# Substitutions in an antibody Fv against a bacterial acyl carrier protein

The target is a bacterial acyl carrier protein.

Target sequence: MADDIERKVIDLIARKKKLDPASVTLDSTFERLGVDSLDAADLLFTFEDDFGIVVPDEVATSMRSVGQVVDGLRRLLSTRAEAD

Starting Fv, numbered sequentially along each chain: VH: EVQLQESGPSLVKPSQTLSLTCSVTGDSFTSGPISWIRKFPGNKLEYMGYIYHADLTVYHPSLKSRISITRDTSKNQYYLQLNSVTTEDTATYYCARRRLSYWGQGTSVTVSS VL: DIVLTQSPATLSVTPGDSVSLSCRASQSVDDELHWYQQKSHESPRLLIKYANMLASGIPSRFSGSGSGTDFTLSINSVETEDFGMYFCQQVELHPYTFGGGTKLEIK

Here is the predicted structure of the unmutated complex.
């Protein structure tokens, strides 16, 4: 399940930007990949839908790299319901 | 159980401003991007635009000069304002989460003198 | 703007028939195409996302296929609850656009 998150995020970003999935890594930044704010919004809609989560505004605006997206999604999926 | 409900006037005169509210309710859900879509007579759908994080807005280019989408996060409400309306703006207006199945019921707006 | 042309405009069928609805884009939208159903007196409902992925809660008799410019929504063994309007939407390029719709009606 955790490996599915990384693979799914990489595949979705590569599809959106028409990149070879092998060229997208956890260190890739949105700037380097050419992901603008419009692309990021579309990707977040996709992630919320596919993972069945809601990404808070504060979390979404802090994500600037593939690794940050993967880490953020993992945190939201693993501990959200019991943290309050 | 996220629910969206549009509200506003059903009749607006030409040259006036159309103002609609989308109220979002649910037990634990208070945020997320909201889109506005309208359906013209004759079943034509138009994606008007959306508002997302940090008040990022994206508008249909043909509407950009007269549309404004805003929000009040404390009330979990989203607003559509369309200036200088004409009879061509007569439509049913929906708010929605873009690719989720959560759409409001829609509100019918007629622009007529 | 990317124009989506849906055909036929109206499709009259008997419950139990299998049907295919067409959506053709004026330029490639890769797989960035969604399908919606709108029944009378209801809001639109997402059926298929990304050309071929069944949305949550949608019966398996619905399926989607295609990529690029030619897309198909298929309904295997139409049920009485399936009659209504069907729209495709592209999300490849802003402004996002919808097709003109196909009306599925009882024969």
């Amino acid at each position: 399940m955790a490996d599915d998150i990384e693979r799914k995020v990489i595949d979705l970003i590569a599809r959106k930007k028409k990149l070879d999935p092998a060229s997208v890594t956890l260190d890739s930044t949105f700037e380097r990949l050419g992901v603008d704010s419009l692309d990021a919004a579309d990707l977040l809609f996709t992630f919320e839908d596919d993972f069945g989560i809601v990404v808070p505004d504060e979390v979404a605006t802090s994500m600037r790299s593939v690794g940050q997206v993967v880490d953020g999604l993992r945190r939201l999926l693993s501990t959200r319901a019991e943290a309050d | 159980e996220v629910q969206l409900q549009e509200s506003g006037p059903s009749l607006v005169k030409p040259s006036q401003t159309l103002s609609l509210t989308c109220s979002v309710t649910g037990d634990s859900f208070t945020s997320g991007p909201i889109s506005w879509i309208r359906k013209f007579p004759g079943n034509k759908l138009e994606y008007m635009g959306y508002i997302y994080h940090a008040d990022l807005t994206v508008y249909h280019p043909s509407l950009k000069s007269r549309i404004s989408i805003t929000r009040d996060t404390s009330k979990n409400q989203y607003y559509l304002q369309l200036n200088s309306v004409t009879t061509e703006d007569t439509a049913t207006y929906y708010c929605a989460r873009r690719r989720l199945s959560y759409w409001g019921q829609g509100t019918s707006v007629t622009v007529s003198s | 703007d990317i124009v989506l042309t849906q055909s036929p405009a109206t499709l009259s069928v008997t419950p139990g028939d299998s049907v295919s609805l067409s959506c053709r884009a004026s330029q490639s939208v890769d797989d960035e195409l969604h399908w919606y159903q709108q029944k009378s007196h209801e809001s639109p409902r997402l059926l298929i996302k990304y050309a071929n992925m069944l949305a949550s809660g949608i019966p398996s008799r619905f399926s989607g296929s295609g990529s690029g410019t030619d897309f198909t929504l298929s309904i295997n063994s139409v049920e009485t609850e399936d009659f209504g309007m069907y729209f495709c939407q592209q999300v490849e390029l802003h402004p996002y656009t919808f097709g003109g719709g196909t009306k599925l009606e009882i024969k």

All structures and binding outcomes described here are computed predictions, not measurements.

## Light-chain V91F

Light-chain Val91, in CDR-L3, only grazes target Lys16, and V91F replaces it with a much larger aromatic residue. Judged against the starting design, which is the first template, the substitution confers essentially no change in predicted binding.

Phe91 finds no steady partner on the target, and heavy-chain Phe29 loses its contact with target Val54. The added hydrophobic surface probably earns nothing because it is not buried against the target. The template keeps Val91.

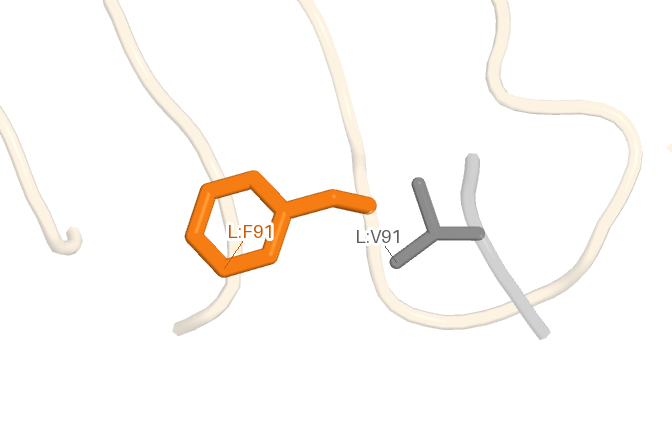
Light-chain V91F, with the old side chain in gray and the new one in orange; target residues are blue in close-ups, but none is near enough to appear here. Each close-up shows one of several predicted models, with close polar atoms joined by dashes; the text follows the consensus of the predictions, so the two can differ.

## Heavy-chain R99S

Heavy-chain Arg99, in CDR-H3, lies against target Phe45 and Thr46 and hydrogen-bonds to Thr46 and to the backbone of Asp42 and Phe45. R99S shortens it to serine. Predicted target engagement is comparable to that of the template.

Ser99 gives up those hydrogen bonds but touches target Phe45 and Asp49. Meanwhile, heavy-chain Tyr52 gains a hydrogen bond to the backbone of target Phe45, and heavy-chain His53 reaches target Val55. These adjustments may offset the loss of the arginine. The substitution is not carried forward.

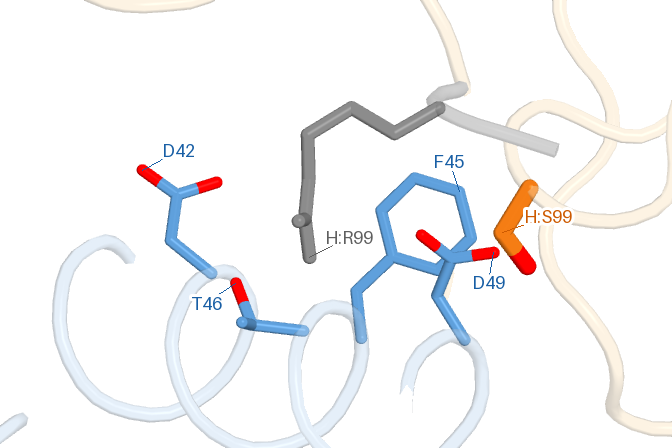
Heavy-chain R99S, shown with target Asp42, Phe45, Thr46 and Asp49.

## Light-chain D30Q

Light-chain Asp30, in CDR-L1, forms a salt bridge with target Lys18, and D30Q makes the side chain longer and neutral. The substitution leaves the modelled hold on the target about as it was.

Gln30 only brushes target Arg15 and Lys18. The lost salt bridge seems to contribute little, as is common for charge pairs that water can reach. Asp30 stays in the template.

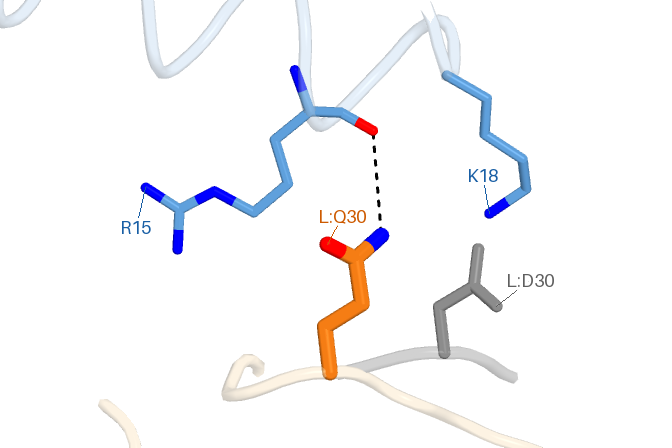
Light-chain D30Q beside target Arg15 and Lys18.

## Heavy-chain H53Y

Heavy-chain His53, in CDR-H2, rests on target Asp57, Ala60 and Thr61 and hydrogen-bonds to Asp57. H53Y, which gives it a larger ring, is predicted to strengthen binding.

Tyr53 loses that hydrogen bond but keeps the packing and extends it to target Ala41 and Leu44, spanning two helical stretches. Elsewhere, light-chain His94 meets target Asp42, while heavy-chain Phe29 leaves target Val54. Better burial of a largely nonpolar patch is the likely benefit. This variant becomes the template.

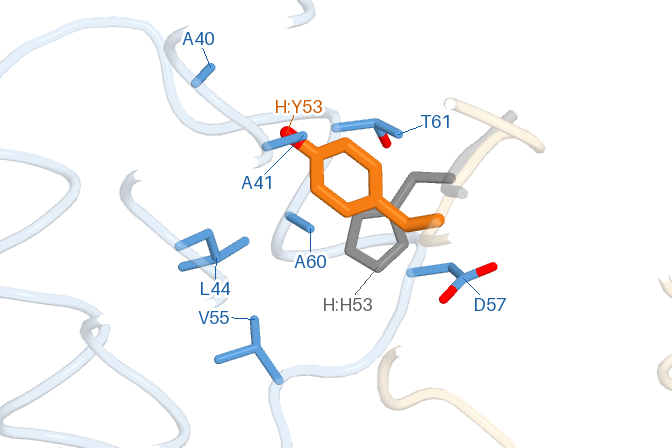
Heavy-chain H53Y among target residues including Ala41, Leu44, Asp57, Ala60 and Thr61.

## Heavy-chain V58Y

Heavy-chain Val58, also in CDR-H2, sits against target Leu38, and V58Y exchanges it for tyrosine. Compared with the template, the substitution confers improved predicted binding.

Tyr58 has the same partner, Leu38. The backbone of heavy-chain Ala54 gains a hydrogen bond to target Asp57, while heavy-chain Tyr50 loses its hydrogen bond to target Asp42. Heavy-chain Tyr52 and Arg99 also stop packing against target Glu48 and Asp49, respectively. A broad ring may suit this site better than valine, but the mixed contact changes do not clearly explain the gain. Tyr58 joins the template.

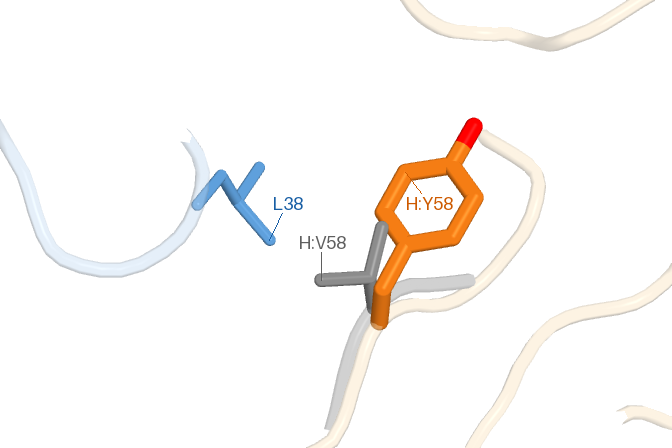
Heavy-chain V58Y next to target Leu38, with the previous binder superimposed on the new pose.

## Light-chain Y50K

In the current template, light-chain Tyr50 of CDR-L2 makes only glancing contact with target Thr46 and Asp49. Y50K puts a flexible, positively charged side chain there. Predicted target engagement improves relative to the template.

Lys50 lies against target Asp50 and forms a salt bridge with it. The neighboring charge pairs rearrange: light-chain Asp30 and Glu92 lose their bridges to target Lys18, and Glu92 replaces light-chain Asp31 as a partner of target Arg15. The backbone of light-chain Val91 now hydrogen-bonds to target Lys16, and heavy-chain Arg99 regains target Asp49. A polar partner probably suits this acidic patch better than a loosely placed ring, though the rearrangement may also contribute. Lys50 is carried forward.

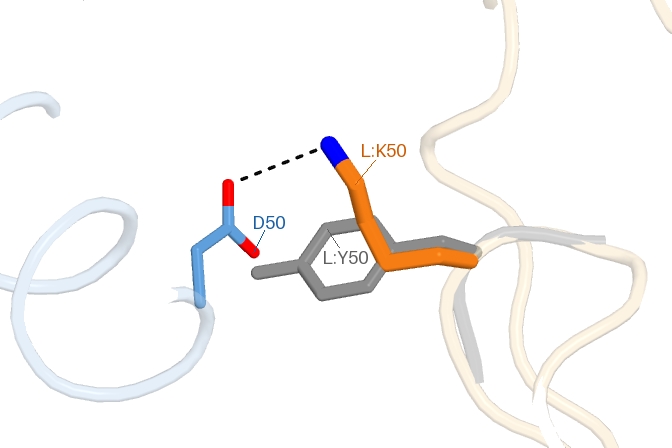
Light-chain Y50K and target Asp50, with the previous binder superimposed on the new pose.

## Heavy-chain Y53S

Heavy-chain Tyr53 covers target Ala41, Leu44, Asp57, Ala60 and Thr61. Y53S retains a hydroxyl group but removes the ring. The substitution leaves the predicted hold on the target looser than the template's.

Ser53 reaches only Asp57, and a new contact between light-chain His94 and target Leu38 does not make up the difference. Serine appears too small and polar to cover the nonpolar patch. The template retains Tyr53.

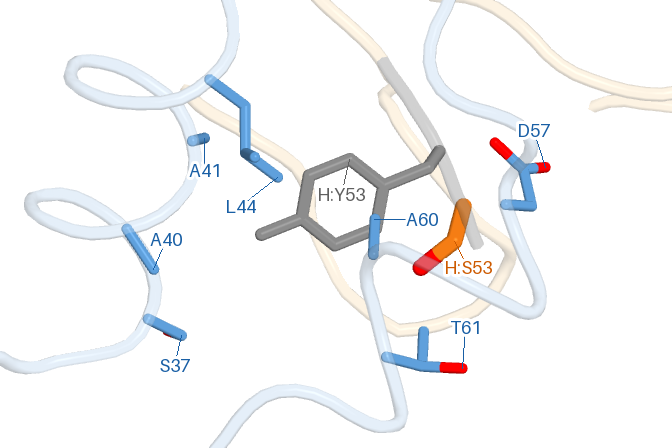
Heavy-chain Y53S, with target residues including Ala41, Leu44, Asp57, Ala60 and Thr61.

## Heavy-chain Y58F

Heavy-chain Tyr58 leans on target Leu38, and Y58F removes just its hydroxyl group. The substitution is predicted to leave binding about the same.

Phe58 makes only marginal contact with Leu38, and light-chain Lys49 gains a salt bridge to target Asp49. The hydroxyl therefore looks dispensable. Aromatic bulk may be what helps here, although close packing against Leu38 is evidently not the whole explanation. Tyr58 remains in the template.

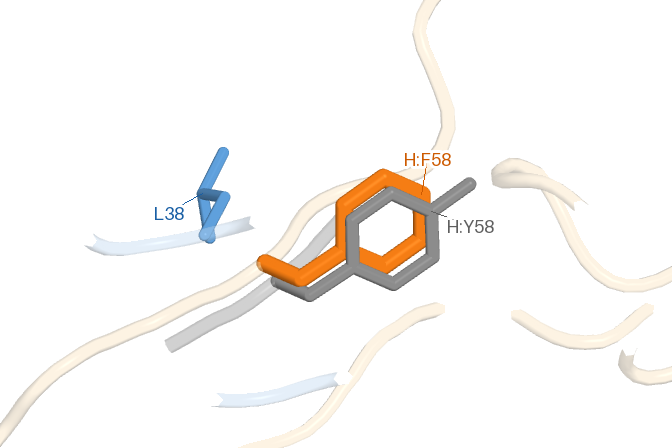
Heavy-chain Y58F next to target Leu38.

## Heavy-chain Y53I

Y53I puts a branched aliphatic side chain where heavy-chain Tyr53 spans target Ala41, Leu44, Asp57, Ala60 and Thr61. Judged against the template, it confers no appreciable change in computed binding.

Ile53 holds on to Asp57, Ala60 and Thr61 but falls short of Ala41 and Leu44. Heavy-chain Tyr50 also loses contact with target Ala41. Since isoleucine matches tyrosine, while serine and histidine each do less well than tyrosine, hydrophobic bulk over target Ala60 and Thr61 probably matters more than aromaticity or reach. The template is unchanged.

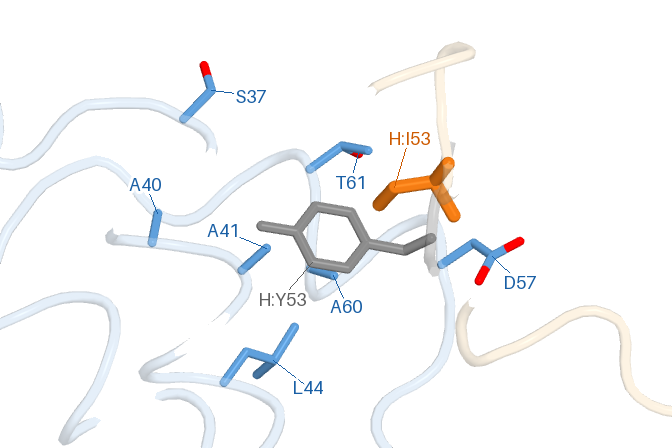
Heavy-chain Y53I, with target residues including Ala41, Leu44, Asp57, Ala60 and Thr61.

## Light-chain K50N

Light-chain Lys50 touches target Asp50 and pairs with its charge. K50N substitutes a shorter, neutral amide. Modelled target engagement is on a par with the template.

Asn50 hydrogen-bonds to the same aspartate. Heavy-chain Phe29 and light-chain His94 pick up target Val54 and Leu38, respectively, and heavy-chain Ser31 hydrogen-bonds to target Asp57, while heavy-chain Tyr50 loses target Ala41. A hydrogen-bond donor facing Asp50 may be enough without a positive charge, although the gains elsewhere could mask a cost. The template keeps Lys50.

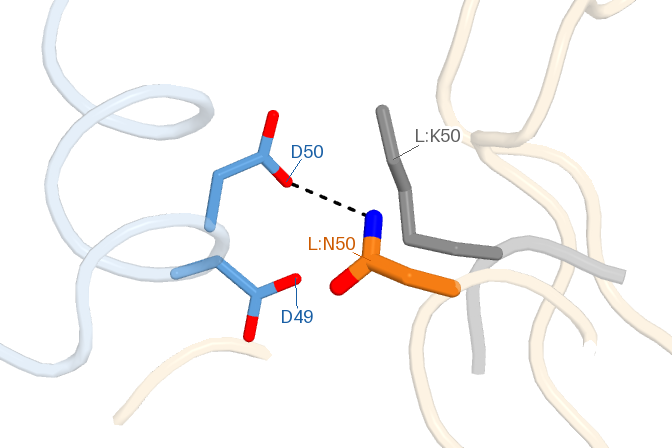
Light-chain K50N beside target Asp49 and Asp50.

## Heavy-chain L56R

Heavy-chain Leu56, in CDR-H2, lies against target Ser37 and Leu38. L56R introduces a long, charged side chain. It leaves the predicted hold on the target looser.

Arg56 keeps only Ser37, and its neighbors shift. Heavy-chain Tyr50 moves from target Ala41 to Leu38, heavy-chain Tyr52 picks up Leu38 and a hydrogen bond to Ser37, and heavy-chain Tyr53 loses target Thr61. The arginine finds no acidic partner, so it likely sacrifices nonpolar packing and disturbs the loop's fit for little return. It is not carried forward.

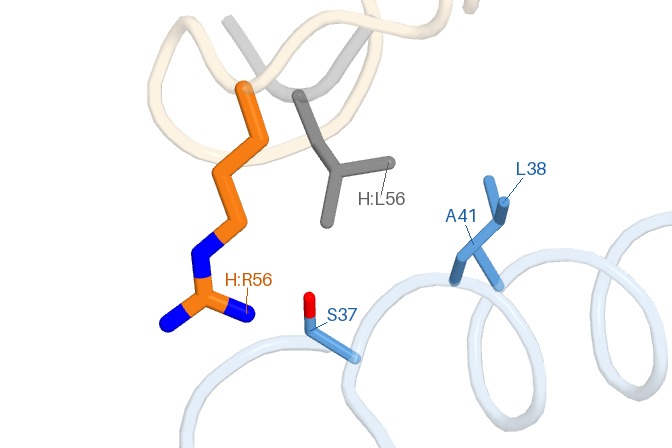
Heavy-chain L56R, shown with target Ser37, Leu38 and Ala41.

## Light-chain V91F on the current template

Light-chain Val91 now hydrogen-bonds through its backbone to target Lys16, in a template that carries heavy-chain H53Y and V58Y and light-chain Y50K. In this setting, V91F is predicted to strengthen binding.

Phe91 preserves the backbone bond and packs against target Phe45. Heavy-chain Arg99 gains contact with target Thr46 and light-chain Lys49 bridges to target Asp49, while light-chain Glu32 loses a salt bridge to target Arg15. The same substitution is neutral in the starting design, so the intervening changes have probably brought Phe45 within reach of the ring. Which of them is responsible is not isolated. Phe91 enters the template.

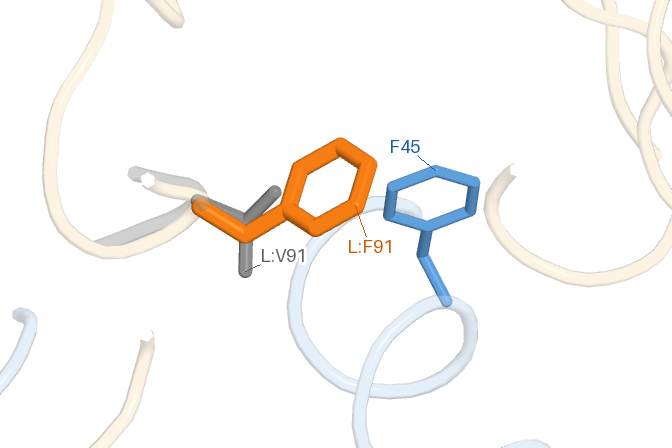
Light-chain V91F with target Phe45.

## Heavy-chain Y52I

Heavy-chain Tyr52, in CDR-H2, runs along a target helix, touching Ala41, Leu44, Phe45 and Glu48 and hydrogen-bonding to Glu48. Y52I makes it shorter and wholly nonpolar. Predicted target engagement is reduced relative to the template.

Ile52 touches only target Ala41, and heavy-chain Tyr53 loses its own contact with that residue. Unlike position 53, this position seems to need tyrosine's reach, its hydroxyl, or both. Tyr52 is retained.

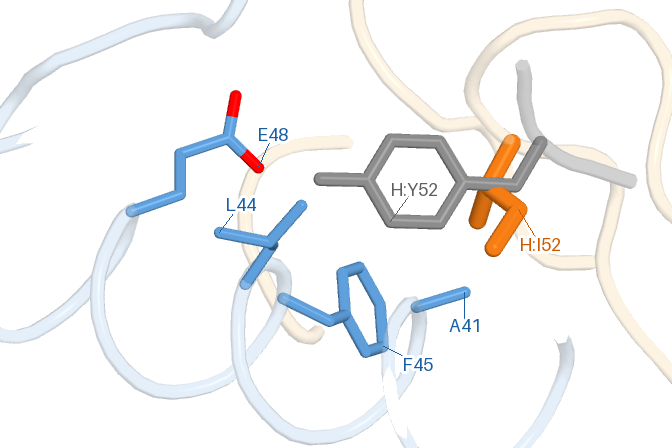
Heavy-chain Y52I alongside target Ala41, Leu44, Phe45 and Glu48.

## Heavy-chain Y50F

Heavy-chain Tyr50, in CDR-H2, hydrogen-bonds to the side chain and backbone of target Asp42 and rests against target Phe45. Y50F deletes its hydroxyl. Compared with the template, the substitution confers diminished predicted binding.

Phe50 contacts target Leu38 and Ala41 instead, and light-chain Phe91 loses both its packing on target Phe45 and its backbone bond to target Lys16. Some light-chain changes look favorable but do not compensate: Asp31 and Glu32 bridge to target Arg15, Glu32 escapes the like charge of target Asp50, and His94 meets target Leu38. The hydroxyl probably anchors an arrangement in which both chains can engage Phe45. The template keeps this tyrosine.

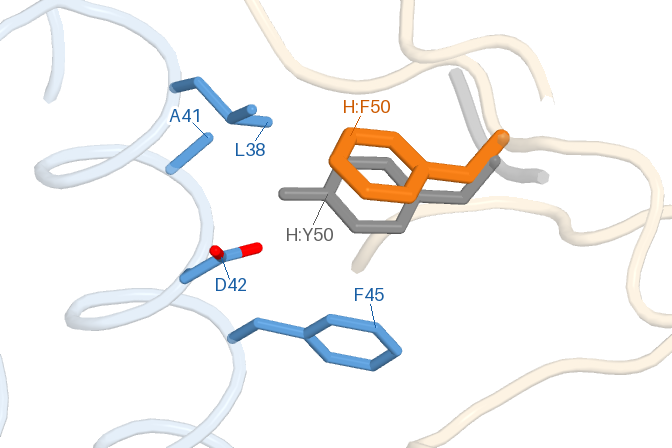
Heavy-chain Y50F among target Leu38, Ala41, Asp42 and Phe45.

## Heavy-chain L56I

Heavy-chain Leu56 touches target Ser37 and Ala41 in this template. L56I preserves size and hydrophobicity but moves the branch point nearer the backbone. It leaves the predicted hold on the target tighter.

Ile56 keeps both contacts and adds target Leu38. Light-chain His94 also reaches Leu38, and heavy-chain Ser31 gains a hydrogen bond to target Asp57. Together with the arginine variant, this suggests a site that prefers a nonpolar side chain and is sensitive to its shape. Ile56 is carried forward.

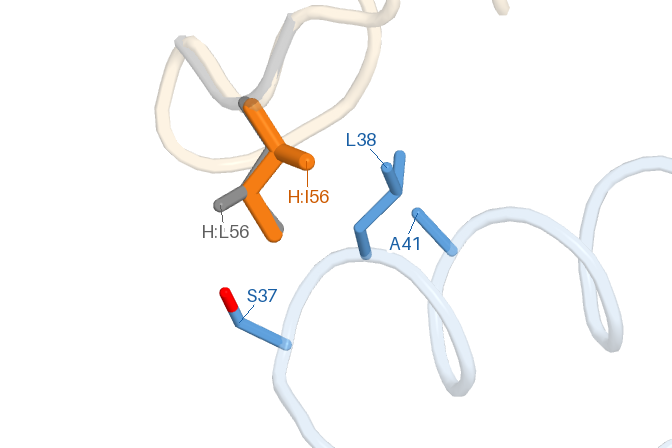
Heavy-chain L56I, shown with target Ser37, Leu38 and Ala41.

## The combined substitutions

The best design carries heavy-chain H53Y, L56I and V58Y with light-chain Y50K and V91F. It is predicted to bind far better than the starting Fv, and its interface is modelled with confidence.

Final sequences: VH: EVQLQESGPSLVKPSQTLSLTCSVTGDSFTSGPISWIRKFPGNKLEYMGYIYYADITYYHPSLKSRISITRDTSKNQYYLQLNSVTTEDTATYYCARRRLSYWGQGTSVTVSS VL: DIVLTQSPATLSVTPGDSVSLSCRASQSVDDELHWYQQKSHESPRLLIKKANMLASGIPSRFSGSGSGTDFTLSINSVETEDFGMYFCQQFELHPYTFGGGTKLEIK

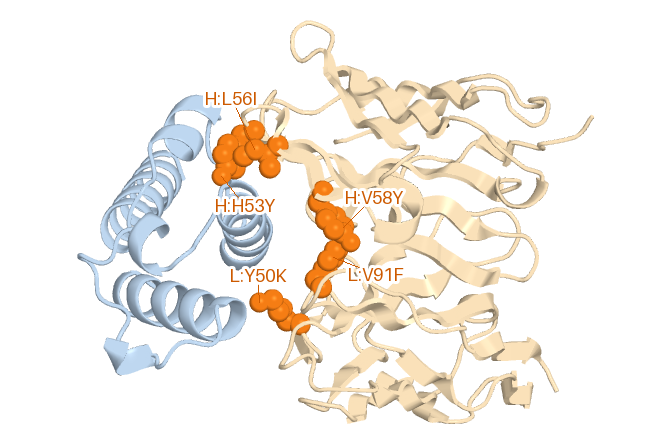
The final complex, with the target in pale blue, the binder in pale orange and the side chains that differ from the start as orange spheres.

## What the predictions favor

The predictions favor a binder that covers the target's helical surface from Ser37 to Glu48 with aromatic and aliphatic side chains, mostly from CDR-H2. Heavy-chain positions 50 and 52 do best as tyrosines, with their rings against target Phe45 and hydrogen bonds to target Asp42 and Glu48, respectively. Heavy-chain position 53 favors hydrophobic bulk over target Ala60 and Thr61, from either tyrosine or isoleucine. Near target Leu38, heavy-chain position 56 favors isoleucine, and position 58 accepts tyrosine or phenylalanine.

On the light chain, position 50 favors a polar partner for target Asp50, either lysine or asparagine. Phenylalanine at light-chain position 91 helps when it can reach target Phe45, so a neutral substitution can be worth retesting after the template changes.

The heavy-chain changes to avoid are removing the hydroxyl at 50, replacing the tyrosine at 52 with a shorter aliphatic residue, shrinking 53 to serine and placing arginine at 56. By contrast, heavy-chain Arg99 and light-chain Asp30 can each be replaced in the starting design with little predicted effect, so a modelled hydrogen bond or salt bridge does not by itself mark a residue as essential.